# Minibinder design review: Ogt

The target is Ogt from Burkholderiaceae, possibly a single domain of the protein.

Target sequence: MRQSSVDIKPQGFNAIVKAPFGAVGIRLNPARTHIQEFIYLPADTQAQKPDCELAARASEQVKAFISNPNFKFDLPLLEQGTEFQNKVWRVIASLENGQTLTYKQVGQLIACGAPRAVGGACGANPYPLIVPCHRVVATNGIGGFAHNDGGFYVGVKRWLLAQEGIVYD

Starting binder: NKFEKKLIKKLIDTDEEAKELIKEIKKNPKAKKRFNFIVKIVADINEEGKQTEKQLKDILKVLKKKMKQMLKKAQ

Co-folded model of the target and the binder:
């Protein structure tokens, strides 16, 4: 149908889980021992049954989190990212259901005065939901999501925050 | 661990509202666990003594906000 500039990953997914906002693609490393990334996918994405035990575990945990944002993931994550990215992701991982920080505040906790750099690290997060970057917002509004200022990805962020009792118009 | 204690002590010593919030946090085991966890993350991420005075003040300010959030959610 419509082809866009959306980056389509060259590797296929090991599972695709439907969600009210669209879908979540699950990609494992080639050895299928670790989660390599979760990817938000649009609503017309067809579900895909998990192709191995780790993909099935990840699928069930994604479903559990979508149903209850208090759910705590227990999955092996591929180690990746820069030292700076991992500092940002560690702070974000400490955020719980209904809690937010601004990009500025995340930067302050890691003693970095560059909110744009924090925003870049949030956009580079390979484990959305597990590292709940939807809980990082701008001072004056919801902010962007996944390197986007609007559209589908900000819609996902809005849905996830609304599930947590935080409503943006 | 040593830096964690210094962060908490600095909060108590320099901010009366934070001192009161810490008292309330200690009364709630769930809030205490959550607060100790974020303080540990902050202490692990930052090397003690490498922060400017302003950076340290900013860290403490955000930790205070987190305590308010944790107590608000507890009841």
């Amino acid at each position: 149908m419509r082809q866009s500039s959306v980056d389509i990953k060259p590797q296929g997914f090991n599972a695709i889980v439907k969600a009210p906002f669209g879908a979540v693609g699950i990609r494992l490393n080639p050895a299928r021992t670790h989660i390599q990334e979760f990817i938000y996918l649009p609503a017309d994405t067809q579900a895909q049954k998990p192709d191995c035990e780790l993909a099935a575990r990840a699928s069930e945990q994604v479903k559990a989190f979508i149903s209850n944002p208090n759910f705590k993931f227990d999955l092996p994550l591929l180690e990746q990212g820069t030292e700076f990215q991992n500092k940002v992701w560690r702070v974000i991982a400490s955020l719980e259901n209904g809690q937010t920080l601004t990009y500025k505040q995340v930067g302050q906790l890691i003693a970095c005065g560059a909110p744009r750099a924090v925003g870049g690290a949030c956009g580079a997060n390979p484990y959305p939901l597990i590292v709940p970057c939807h809980r990082v917002v701008a001072t004056n509004g919801i902010g962007g999501f996944a390197h986007n200022d609007g559209g589908f990805y900000v819609g996902v962020k809005r849905w996830l925050l609304a599930q947590e009792g935080i409503v943006y118009d | 661990n040593k830096f964690e204690k210094k962060l908490i002590k600095k909060l108590i010593d320099t901010d009366e509202e934070a001192k009161e919030l810490i008292k309330e946090i200690k009364k709630n085991p769930k809030a205490k666990k959550r607060f100790n966890f974020i303080v540990k993350i902050v202490a692990d991420i930052n090397e003690e003594g490498k922060q400017t005075e302003k950076q340290l003040k900013d860290i403490l300010k955000v930790l205070k906000k987190k305590m308010k959030q944790m107590l608000k959610k507890a009841q």

Every structure and binding outcome here comes from computation, and none was measured.

## 1. Asp58His+Val62Ile

In the binder's fourth helix, Asp58 rested against target Gln108, while Val62 met target Gln105, Gln108 and Leu109. Together, the edits pushed predicted binding sharply downward. No reliable bound structure emerged. Both side chains grew, so crowding was plausible, but neither edit could be singled out.

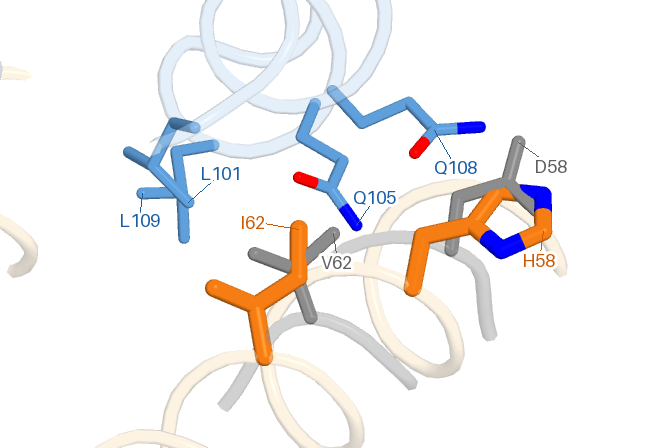
Asp58His+Val62Ile near target Leu101, Gln105, Gln108 and Leu109, with old side chains gray, new ones orange and target residues blue. These views use one predicted model apiece and draw its polar contacts as dashes; a bond that most other predictions lack is treated as absent in the text.

## 2. Asp58Leu

This edit put a hydrophobic side chain where binder Asp58 touched target Gln108. The variant was predicted to lose affinity. Leucine kept the contact, so the cost may have come from placing a nonpolar group in a spot better suited to a small, solvated carboxylate.

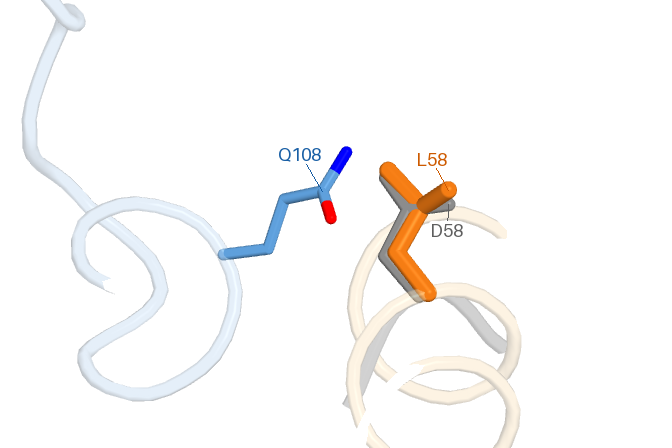
Asp58Leu beside target Gln108.

## 3. Val42Ala+Ile59Phe

Binder Val42, in the third helix, sat against target Leu109, and Ile59, in the fourth, grazed target Gln108 and Leu109. With both edits, modelled binding was far down against the running best, and the binder's placement became uncertain. A cavity at 42 or excess bulk at 59 could have been responsible.

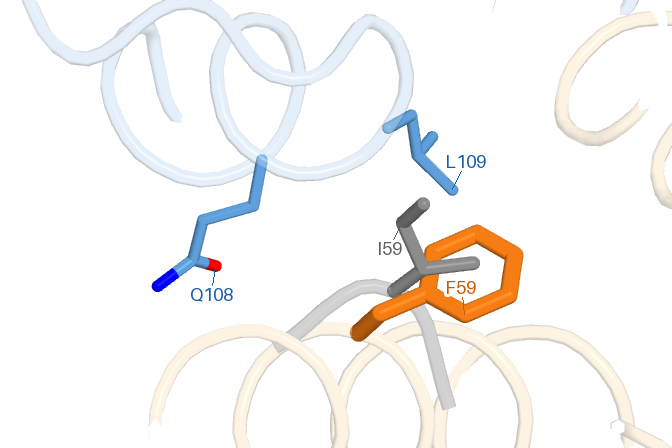
Ile59Phe near target Gln108 and Leu109.

## 4. Val62Thr

Binder Val62, which contacted target Gln105, Gln108 and Leu109, traded a methyl for a hydroxyl. Set against the running best, the variant was inferior in predicted binding. Threonine still met Gln105 and Leu109 and formed a hydrogen bond to Gln108. That bond apparently did not repay the loss of nonpolar surface beside the target's leucine.

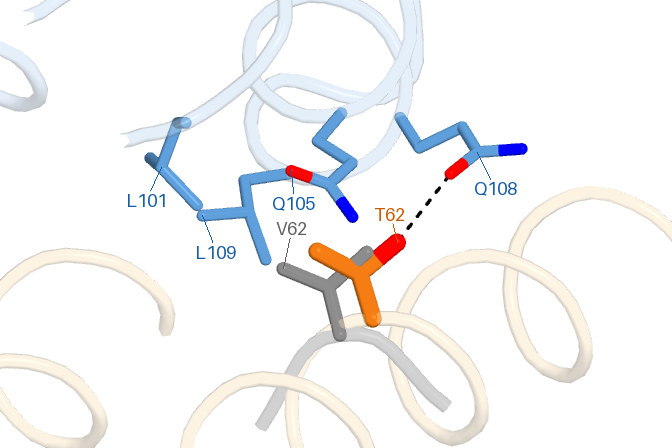
Val62Thr among target Leu101, Gln105, Gln108 and Leu109.

## 5. Asp44Glu+Asp58Tyr

Binder Asp44, in the third helix, formed a salt bridge with target Arg90, and Asp58 lay against target Gln108. The edits rendered the binder much less sticky in the prediction, leaving no trustworthy complex. The longer acid might have misaligned the salt bridge, or the tyrosine might have been too large. Every variant replacing Asp58 had now fared worse, though only leucine was tested alone.

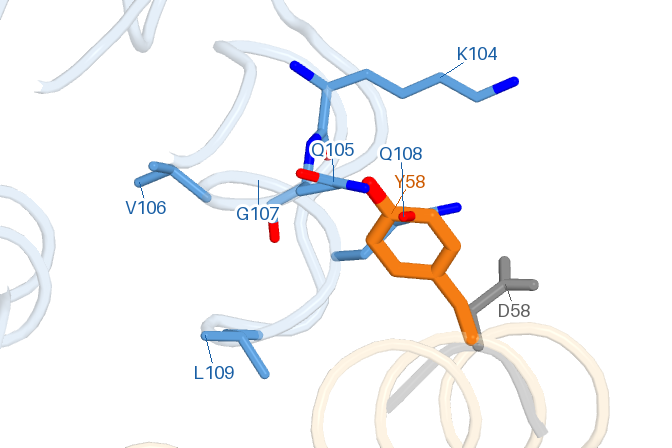
Asp58Tyr, laid onto the earlier design's pose, near target Lys104, Gln105, Gln108 and Leu109.

## 6. Val42Ala

This time binder Val42, in contact with target Leu109, was shortened by itself. Computed affinity sank far below the running best. Alanine scarcely reached Leu109, suggesting that valine's two methyls supplied important hydrophobic packing. This edit was enough to account for the loss in variant 3, leaving the effect of Ile59Phe unknown.

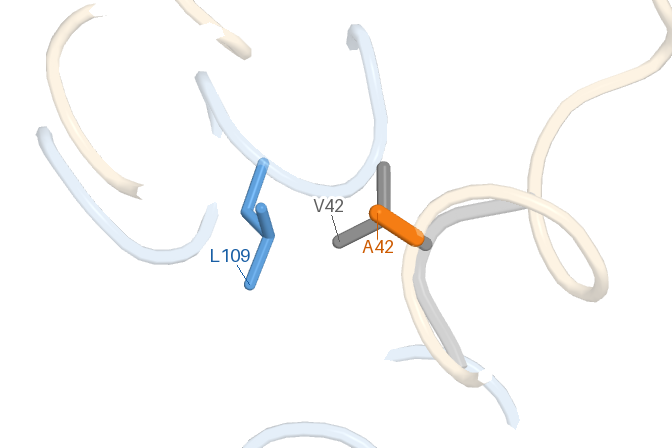
Val42Ala beside target Leu109.

## 7. Lys65Leu

Binder Lys65, in the fourth helix, leaned on target Gln105. Replacing it with leucine pushed predicted binding upward, and the variant became the running best. Leu65 only brushed Gln105, so direct contact did not explain the gain. Removing a charge from this lysine-rich helix may have helped.

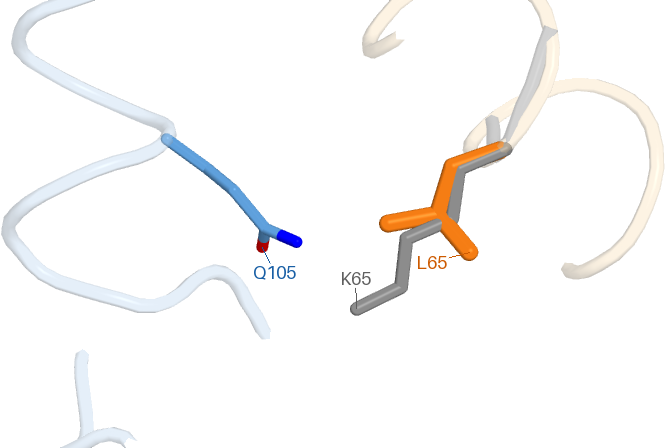
Lys65Leu beside target Gln105.

## 8. Val62Ala

Binder Val62 was trimmed where it met target Gln105, Gln108 and Leu109. The variant was expected to lose a great deal of affinity. Alanine retained only Leu109, and binder Ile59 also lost its packing against that residue. Taken with the milder loss for threonine, this suggested that valine's size and nonpolar character both mattered.

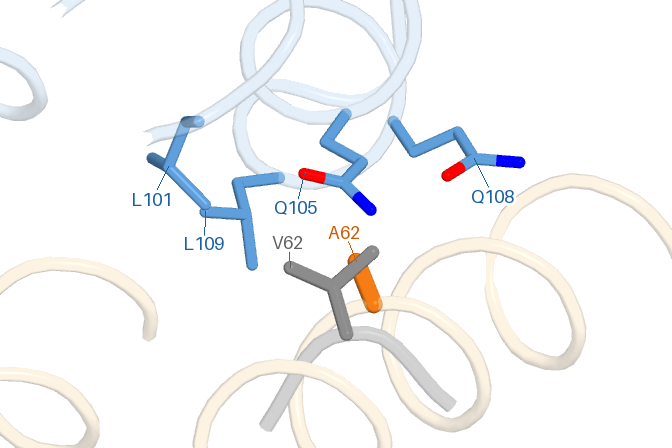
Val62Ala among target Leu101, Gln105, Gln108 and Leu109.

## 9. Val42Asn+Leu63Glu

Binder Val42 and Leu63 approached target Leu109 from the third and fourth helices, respectively. With asparagine and glutamate in their places, predicted binding was far down, and no dependable bound arrangement was found. Burying an amide and a charge against leucine would probably be costly, although their separate effects were unresolved.

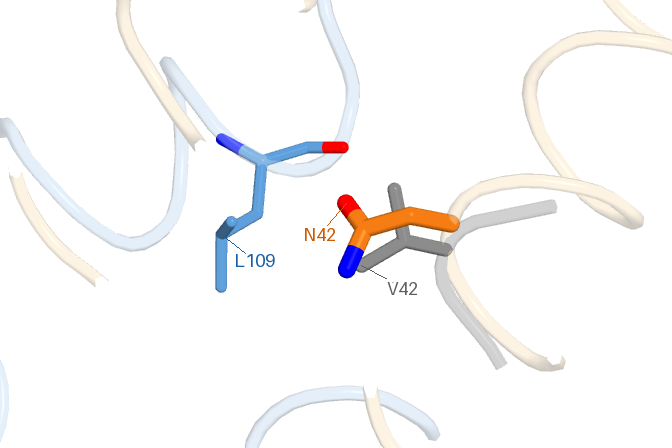
Val42Asn, laid onto the earlier design's pose, beside target Leu109.

## 10. Asn46Met

Binder Asn46, in the loop after the third helix, made a hydrogen bond to the backbone of target Leu109. Compared with the running best, the methionine variant's modelled binding was greatly inferior, and the binder could not be placed with confidence. Methionine's side chain cannot donate a hydrogen bond, so the edit likely removed an anchor for the loop.

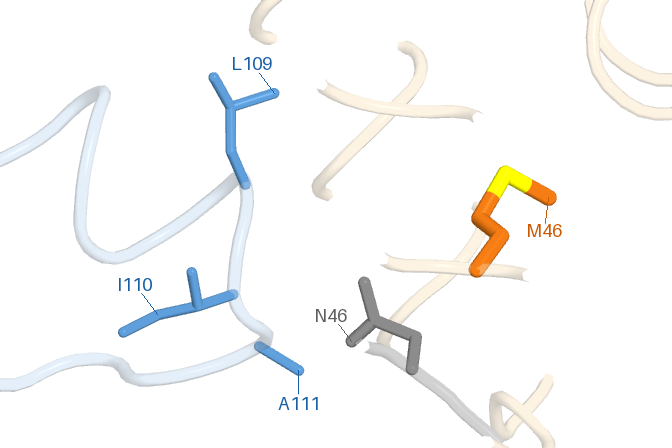
Asn46Met near target Leu109, Ile110 and Ala111.

## 11. Lys66Leu

Binder Lys66, in the fourth helix, hydrogen-bonded to target Gln99 and lay along target Leu101. Leucine rendered the binder stickier in the prediction, and the edit joined Lys65Leu in the running best. Leu66 gave up the hydrogen bond but stayed against Leu101, while binder Arg34 gained a hydrogen bond to the backbone of target Ser94. A nonpolar partner for Leu101 was probably worth more than lysine's polar contact.

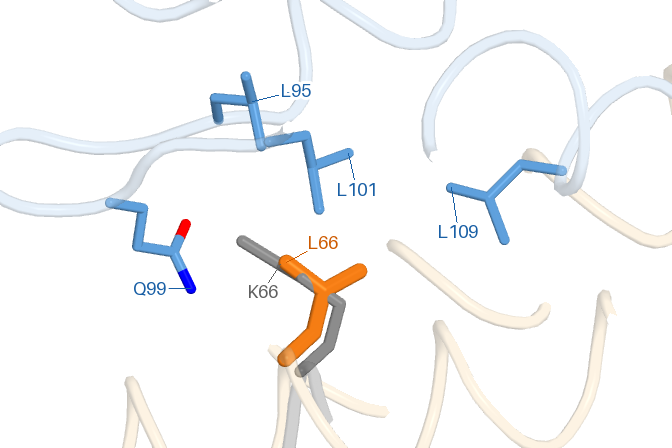
Lys66Leu among target Leu95, Gln99, Leu101 and Leu109.

## 12. Lys40Arg+Gln51Leu

Neither binder Lys40, in the third helix, nor Gln51, in the following loop, had a lasting contact with the target. The variant's computed affinity rose above the running best, and both edits were carried forward. Arg40 still had no steady partner, Leu51 lightly touched target Ala111, and binder Gln55 lost its hydrogen bond to Ala111's backbone. These contacts did not explain the gain, and neither edit could be credited alone.

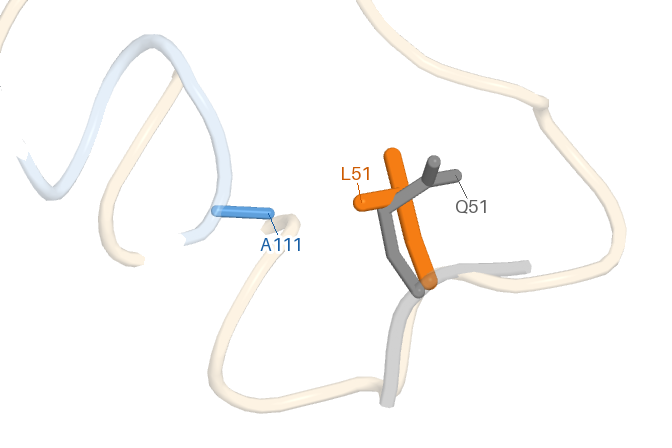
Gln51Leu near target Ala111.

## 13. Ile45Val+Ile59Lys

Binder Ile45, ending the third helix, rested on target Lys87 and Ile110, and Ile59 now sat against target Leu109. The edits drove predicted binding steeply downward.

Val45 kept both partners and added a hydrogen bond from its backbone to Lys87. Lys59 touched Leu109 and bonded to its backbone, while binder Ile41 picked up target Val91. However, binder Asn46 shifted its backbone partner from Leu109 to Ile110, and binder Leu63 lost Leu109. The new lysine may have disrupted this hydrophobic cluster, though a cost from Val45 could not be excluded.

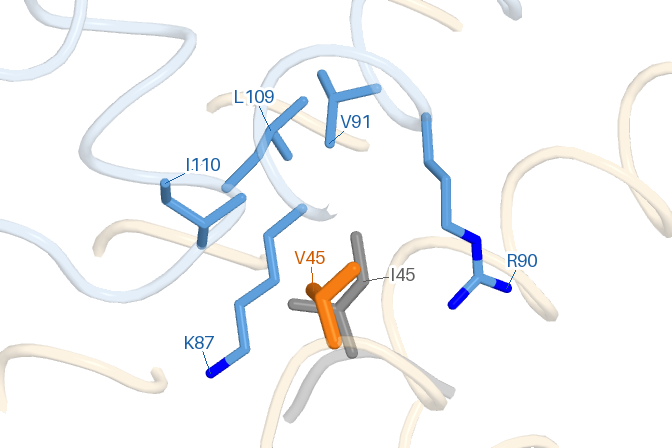
Ile45Val among target Lys87, Arg90, Val91, Leu109 and Ile110.

## 14. Ile41Val+Met70Ala

Binder Ile41, in the third helix, lay against target Arg90, and Met70, in the fourth, skimmed target Gln99. The variant was predicted to keep about the affinity of the running best, and was not carried forward. Both smaller residues preserved those contacts, suggesting that the removed atoms contributed little.

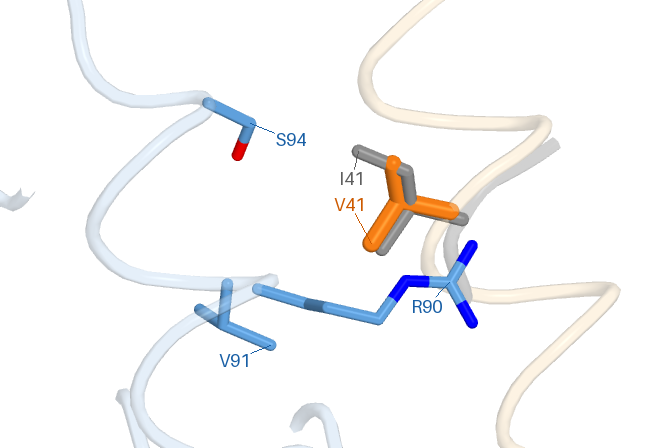
Ile41Val near target Arg90, Val91 and Ser94.

## 15. Glu24Gln

Binder Glu24, in the second helix, had no persistent target contact. With glutamine there, modelled binding was essentially flat, and the running best stood. Gln24 also lacked a partner, consistent with this charge mattering little to the interface.

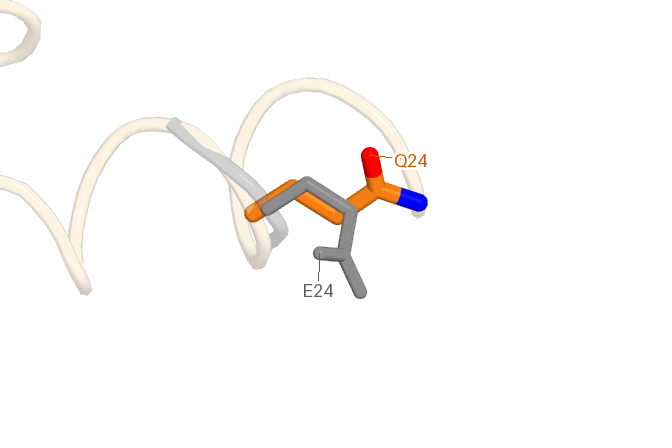
Glu24Gln, with no target residue close enough to be drawn.

## The best design and what the target wants

Variant 12 was the best overall, carrying Lys40Arg+Gln51Leu+Lys65Leu+Lys66Leu. Its predicted binding was far better than the start's, with a confidently modelled interface.

Final binder: NKFEKKLIKKLIDTDEEAKELIKEIKKNPKAKKRFNFIVRIVADINEEGKLTEKQLKDILKVLKLLMKQMLKKAQ

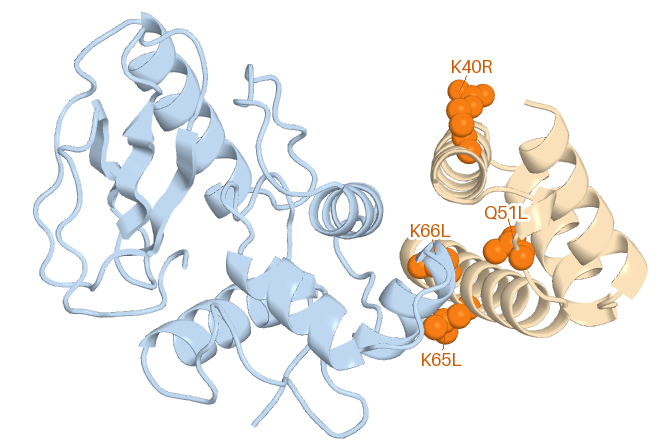
The final complex, with the target pale blue, the binder pale orange and side chains that differ from the start as orange spheres.

The predictions favored a close hydrophobic fit around target Leu109, supplied by binder Val42, Ile59, Val62 and Leu63, with Asn46 bonding to its backbone. Valine was preferred at 42 and 62, and leucine over lysine at 65 and 66, the latter facing target Leu101. Arg40 and Leu51 were supported only as a pair.

They also favored keeping binder Asp58 beside target Gln108. Asp44, bridging to target Arg90, and Ile45, against target Lys87 and Ile110, were prudent to retain, although neither was changed alone. Binder positions 24, 41 and 70 appeared tolerant of the edits tried.

The changes to avoid, according to the predictions, were shrinking the side chains at 42 or 62, introducing polar or charged groups around target Leu109, replacing Asn46 with a nonpolar residue, and adding bulk at 58. New hydrogen bonds did not rescue variants that disturbed the hydrophobic contacts.